The binder covers a patch of beta strands and neighbouring loops on coenzyme PQQ synthesis protein D from Rhodocyclales, a surface that mixes aromatic, aliphatic and charged side chains. Every structure and outcome here was computed, with nothing measured experimentally.

Target sequence: MATPLPPGPSIRPYPGRSLALSPAWDGDGAAVVFDRNSGDYWIVSPLAHEVVRRIVTTGQEDTAELVHHLTDAGSRTTDTETTVIGVIRELVQREILTDA

The first working design was this 94-residue helical minibinder: MKDEKEEYEEEVEEIQEELEELMKELEGEDEEEEKQPDLTAKIKRRTLLKILKKQLELVKESGDDDSLREYIEFIEEIIDAFKQQLKKNKKRRR

Predicted complex (target, then binder):
Amino acid sequence: MATPLPPGPSIRPYPGRSLALSPAWDGDGAAVVFDRNSGDYWIVSPLAHEVVRRIVTTGQEDTAELVHHLTDAGSRTTDTETTVIGVIRELVQREILTDA
Amino acid sequence: MKDEKEEYEEEVEEIQEELEELMKELEGEDEEEEKQPDLTAKIKRRTLLKILKKQLELVKESGDDDSLREYIEFIEEIIDAFKQQLKKNKKRRR
């Protein structure tokens, strides 16, 4: 069996990271993501914070499921889904998370 | 018996003092890093501690005990990591 599932990126922490999160802070709802292993840290938007929180809690999650869960908290629109996908891409680009 | 806010104020005060000491230790390190070109988009460690110090105070004033505990635990992890980084850097310099 060549592949078990069709392509749909599974999002997980970047290899070798042990991510910790601050609570969202007052005002704009931003938070800190910290990698215990490297000492790297990032200030992330409220949406990015929720993405990372879900991945840390679940271990990994499909992009479609992430989009679904994060848009269910409010109105589901094309703009909302595009925003979630963009946040996931940025987290992958910064090597906080990975889609590989 | 002390009221709940006095107990949290003492714990927050201890953490705030630790943050201030760590920020002083980072002051020289931040100046050296500012002289070097850096391709990373990360904020400076001292700036992060300043933000966390302010947020810890705001959360304490809010009375949200769950958030306060989460901040204390997170800040302790940051303090430990930065102290370890500073210990490694001092060994390299010496």
């Amino acid at each position: 069996m060549a592949t078990p599932l069709p392509p749909g990126p599974s999002i997980r922490p970047y290899p070798g990271r042990s991510l910790a999160l601050s609570p969202a802070w007052d005002g704009d709802g931003a938070a800190v993501v910290f990698d215990r292993n490297s000492g790297d840290y990032w200030i992330v938007s409220p949406l990015a914070h929720e993405v990372v929180r879900r991945i840390v809690t679940t271990g990994q999650e499909d992009t479609a499921e992430l989009v679904h869960h994060l848009t269910d908290a409010g109105s589901r629109t094309t703009d909302t889904e595009t925003t979630v996908i963009g946040v996931i891409r940025e987290l992958v680009q910064r090597e906080i998370l990975t889609d590989a | 018996m002390k009221d709940e806010k006095e107990e949290y104020e003492e714990e927050v005060e201890e953490i705030q003092e630790e943050l201030e000491e760590l920020m002083k230790e980072l002051e020289g390190e931040d100046e050296e890093e500012e002289k070097q070109p850096d391709l990373t988009a990360k904020i400076k460690r001292r700036t992060l501690l300043k933000i966390l110090k302010k947020q810890l105070e705001l959360v304490k004033e809010s009375g949200d005990d769950d958030s306060l505990r989460e901040y204390i635990e997170f800040i302790e992890e940051i303090i430990d990591a930065f102290k370890q980084q500073l210990k490694k850097n001092k060994k390299r310099r010496r």

## Design 1: Y71L

Y71L was predicted to bind better and became the working design. In binder helix 3, Tyr71 had rested against target Pro23 and hydrogen-bonded to its backbone. Leucine kept only the packing, suggesting that nonpolar fit mattered more than that bond.

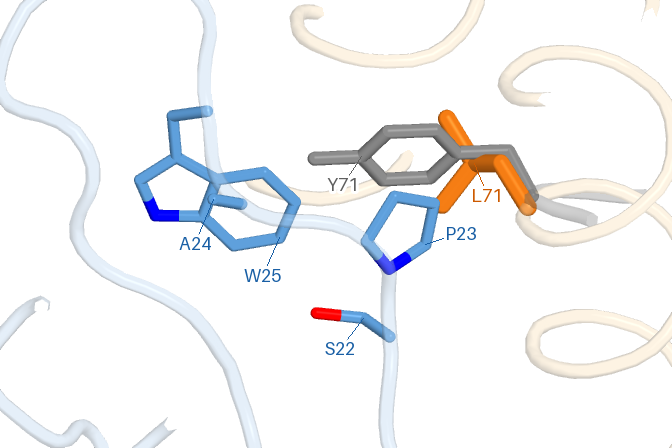
Y71L beside target Pro23 and Trp25, with the old side chain gray, the new one orange and target residues blue. The close-ups each come from a single predicted structure, whose polar contacts are dashed; the description keeps to bonds found in a majority of the models.

## Design 2: L71R

With L71R, predicted affinity decreased, so leucine stayed. Arginine still met target Pro23 and added a hydrogen bond to the Ala24 backbone, which perhaps could not repay placing a charge in nonpolar surroundings.

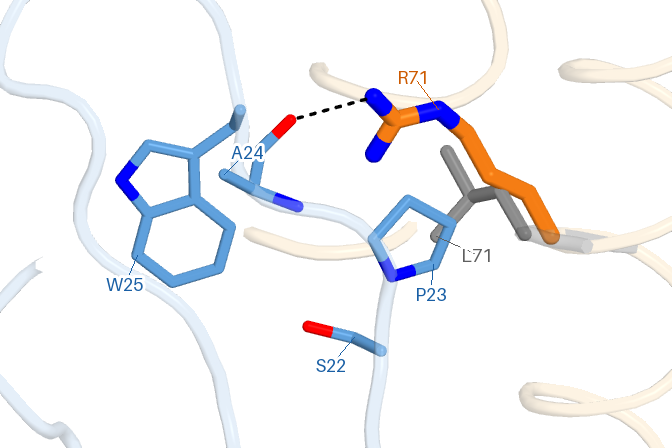
L71R near target Pro23 and Ala24.

## Design 3: I43W, E77F, I78Y, A81F

Combining I43W, E77F, I78Y and A81F was expected to hurt badly, and none was kept. Binder Ile43 had contacted target Tyr41 and Ile43, Glu77 had paired with target Arg36, and Ile78 and Ala81 had lain against target Phe34. The variant could not be placed reliably, so crowding by four aromatic side chains is only a guess.

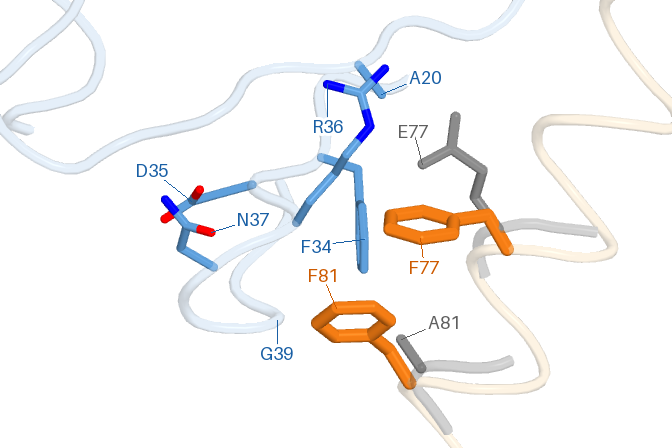
E77F and A81F with target Phe34 and Arg36.

## Design 4: K44S, L48F, Q55H, L71V

K44S, L48F, Q55H and L71V together greatly underperformed in silico and were dropped. The contacts did not explain why. Binder Ser44 gained a backbone hydrogen bond to target Tyr41, Phe48 added target Ile43 to its Val32 and Tyr41 contacts, and His55 and Val71 still met target Trp25 and Pro23, respectively.

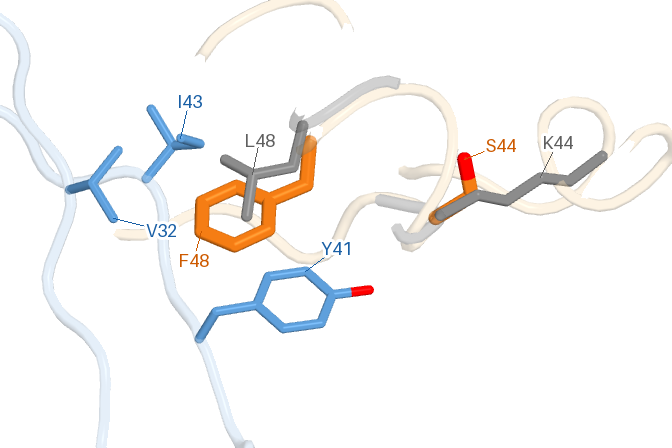
L48F and K44S near target Val32, Tyr41 and Ile43.

## Design 5: E18Q, V59F, S67K, I78V

E18Q, V59F, S67K and I78V increased predicted affinity, and all four entered the working design. Binder Val59 had made no steady contact, whereas Phe59 reached target Pro23, Trp25 and Asp26. Where Ser67 had only grazed target Pro23, Lys67 packed against it, hydrogen-bonded to the target's Ala24 backbone and formed a salt bridge with its Asp26.

Binder position 18 stayed off the interface, and Val78 retained contact with target Phe34. Elsewhere, binder Gln85 gained a hydrogen bond to the target's Ser38 backbone, and binder Asp64 came near the like-charged Asp26. Fuller coverage of the Pro23 loop plausibly drove the gain, though no mutation was isolated.

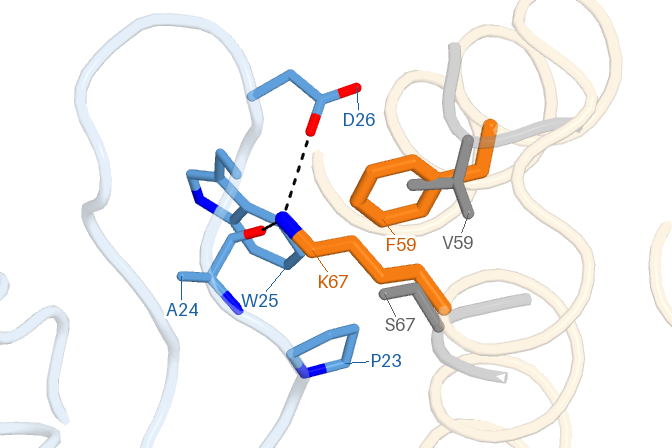
V59F and S67K along target Pro23, Ala24, Trp25 and Asp26.

## Design 6: S62N

S62N left predicted affinity essentially unchanged and was not adopted. In binder helix 2, asparagine turned a marginal contact with target Asp26 into a hydrogen bond. Such bonds may gain little when they merely replace bonds to water.

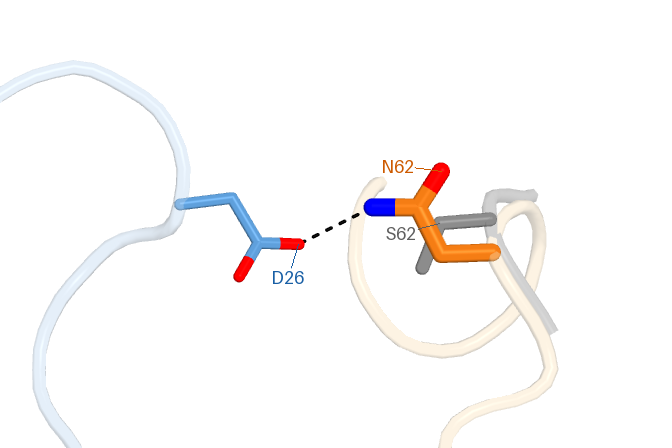
S62N next to target Asp26.

## Design 7: A81S

A81S was expected neither to help nor to hurt, so alanine remained. Serine preserved the contact with target Phe34 and also touched Arg36, hydrogen-bonding to its backbone. The cost of desolvating the hydroxyl may have cancelled any benefit.

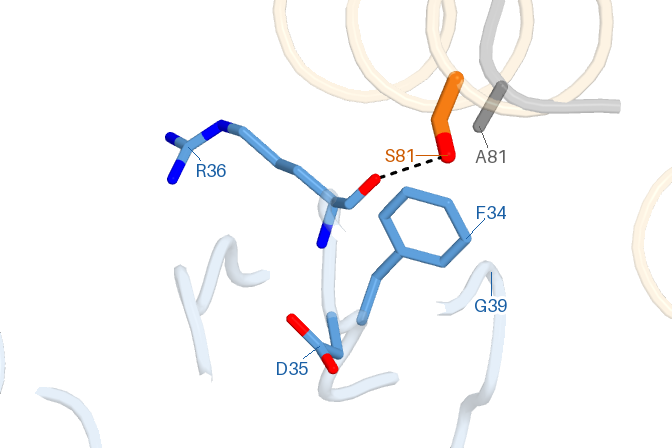
A81S beside target Phe34 and Arg36.

## Design 8: F59H, L71P, F74Y

The variant carrying F59H, L71P and F74Y was predicted to bind far worse and was discarded. Binder Phe59 and Leu71 had covered target Pro23 and Trp25, while Phe74 had nestled among target Ala20, Leu21, Ser22, Val32 and Phe34. No dependable binding mode emerged. Proline disrupting helix 3 is a reasonable but unproven suspect.

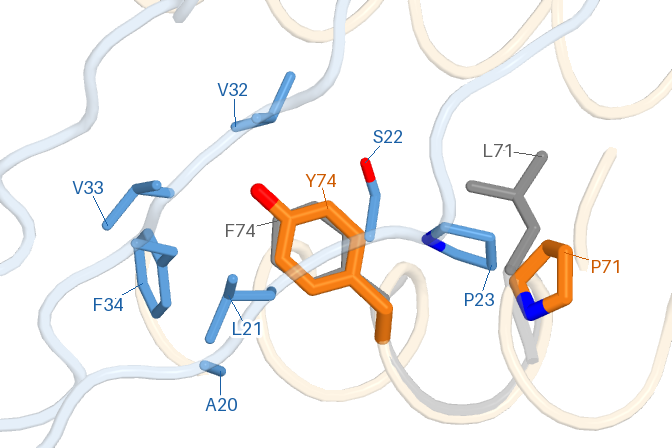
F74Y and L71P with target Ala20, Pro23, Val32 and Phe34.

## Design 9: Q85G

Q85G performed about level with the working design in silico and was not retained. Glycine gave up the hydrogen bond to the target's Ser38 backbone, so that bond was probably worth little, although a new salt bridge between binder Glu70 and target Arg53 might have compensated.

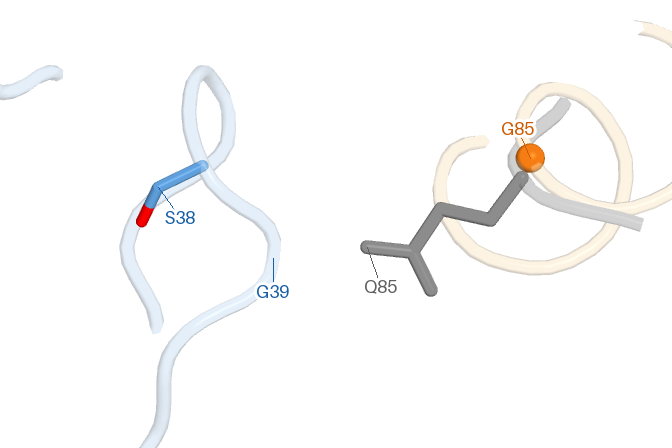
Q85G near target Ser38 and Gly39.

## Design 10: K42L, F82Y, Q85L, K87A

After K42L, F82Y, Q85L and K87A, predicted affinity held steady, and the working design stood. Binder Phe82 had touched target Phe34 and Tyr41; tyrosine kept Phe34 but traded Tyr41 for Gly39, hydrogen-bonding to its backbone. Binder Leu85 lost the bond to target Ser38, while positions 42 and 87 had no lasting contact before or after.

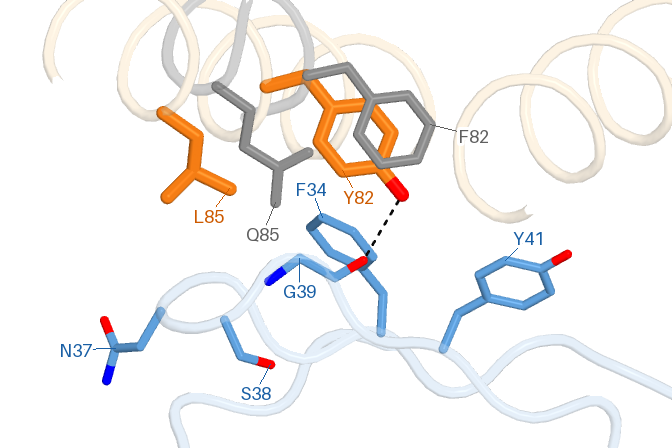
F82Y and Q85L around target Phe34, Ser38, Gly39 and Tyr41.

## Design 11: T40L, L52Y, F82N

T40L, L52Y and F82N sharply decreased predicted affinity and were set aside. Binder Thr40 and Leu52 had only brushed target Arg94 and Trp25, respectively, whereas Phe82 had leaned on target Phe34 and Tyr41. Losing that ring could have been costly, but the modelled complex was too uncertain to assign blame.

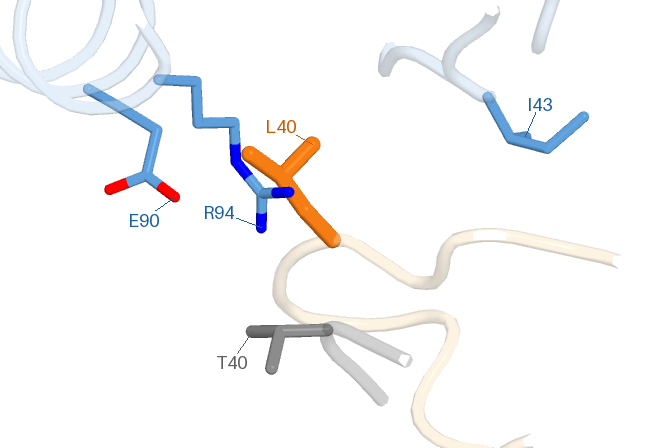
T40L, laid onto the earlier design's pose, near target Ile43, Glu90 and Arg94.

## Design 12: I51M, L52S, F59H, K67W

Together, I51M, L52S, F59H and K67W underperformed in silico and went no further. Binder Met51 gained packing against target Trp25 and Ile43, and position 52 remained marginal. However, His59 lost the phenylalanine's loop contacts, and Trp67 kept target Pro23 and Ala24 but forfeited the Asp26 salt bridge. Either loss could have contributed.

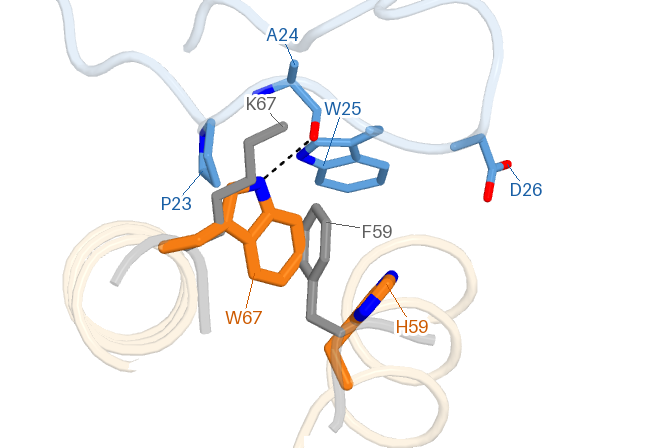
K67W and F59H by target Pro23, Ala24, Trp25 and Asp26.

## Design 13: I43A, F74H, A81V

With I43A, F74H and A81V, the design was predicted to bind about as well, and it was not taken forward. Binder Ala43 lost the backbone hydrogen bond to target Tyr41. His74 kept most of the phenylalanine's neighbours, losing target Val32 but hydrogen-bonding to the Leu21 backbone. Binder Val81 reached target Arg36 as well as Phe34. Gains and losses may have balanced.

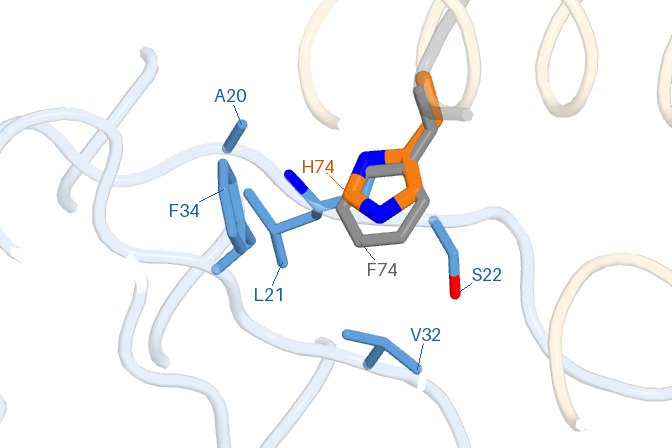
F74H among target Ala20, Leu21, Ser22, Val32 and Phe34.

## Design 14: L48Q

L48Q was expected to hurt severely, and leucine was retained. From binder helix 2, Leu48 had spanned target Val32 and Tyr41, while glutamine touched only Tyr41. This strand surface probably accommodates a polar amide poorly.

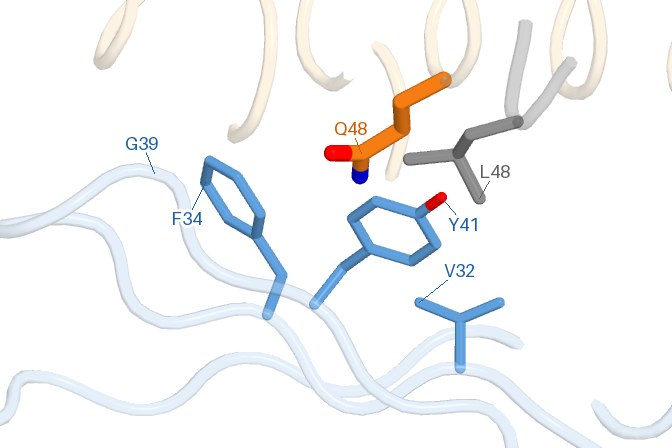
L48Q facing target Val32 and Tyr41.

## Design 15: D64N, A81V, Q85K

D64N, A81V and Q85K jointly outperformed the working design in silico and were carried forward. Binder Asn64 removed a negative charge near target Asp26, Val81 added target Arg36 to its Phe34 contact, and Lys85 lay against target Ser38 while preserving the hydrogen bond to its backbone. Reduced repulsion and extra packing are both plausible causes, but they were not separated.

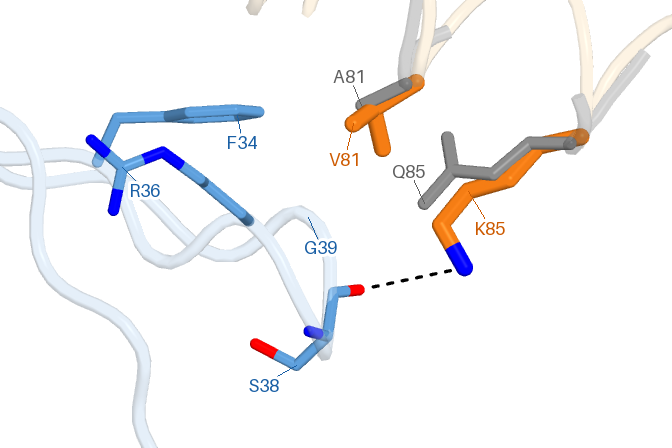
A81V and Q85K beside target Phe34, Arg36 and Ser38.

## Design 16: E70Q

E70Q made no appreciable difference to predicted affinity, so glutamate stayed. Both side chains rested on target Pro23, a contact that apparently did not depend on charge.

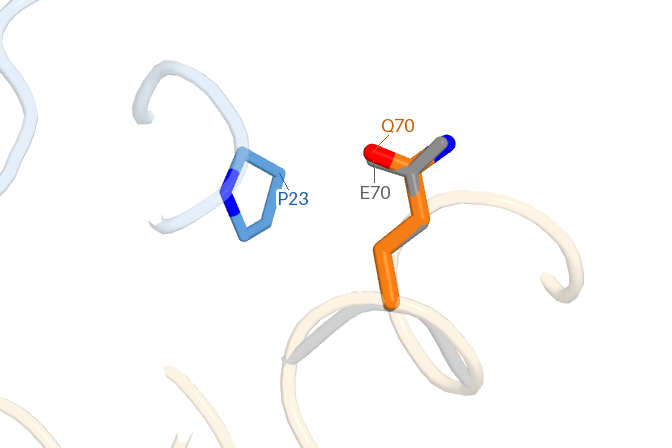
E70Q next to target Pro23.

## What the predictions favor

Design 15 was the best overall and was predicted to bind far better than the start. It carried E18Q, V59F, D64N, S67K, Y71L, I78V, A81V and Q85K.

Final sequence: MKDEKEEYEEEVEEIQEQLEELMKELEGEDEEEEKQPDLTAKIKRRTLLKILKKQLELFKESGNDDKLRELIEFIEEVIDVFKQKLKKNKKRRR

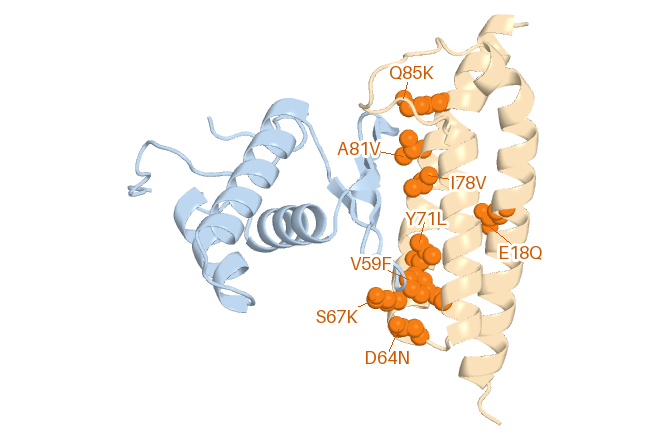
The final complex, with the target pale blue, the binder pale orange and side chains that differ from the start as orange spheres.

The predictions favor nonpolar coverage of the target's strands. The clearest case was binder Leu48 against target Val32 and Tyr41. Binder Phe74, Val78, Val81 and Phe82 surrounded target Phe34, although histidine at 74 and tyrosine at 82 were tolerated in combinations. Alongside, binder Ile43 and Arg45 made backbone hydrogen bonds to target Tyr41, and binder Glu77 paired with target Arg36.

Over the target loop from Pro23 to Asp26, they favor leucine at binder position 71 over tyrosine or arginine. Evidence from grouped mutations also points to phenylalanine at 59, lysine at 67 and a neutral residue at 64.

They argue against a polar side chain at binder position 48 and, less conclusively, against proline or several added aromatics in helix 3 and against removing the ring at 82. An extra hydrogen bond was not in itself enough to raise predicted affinity.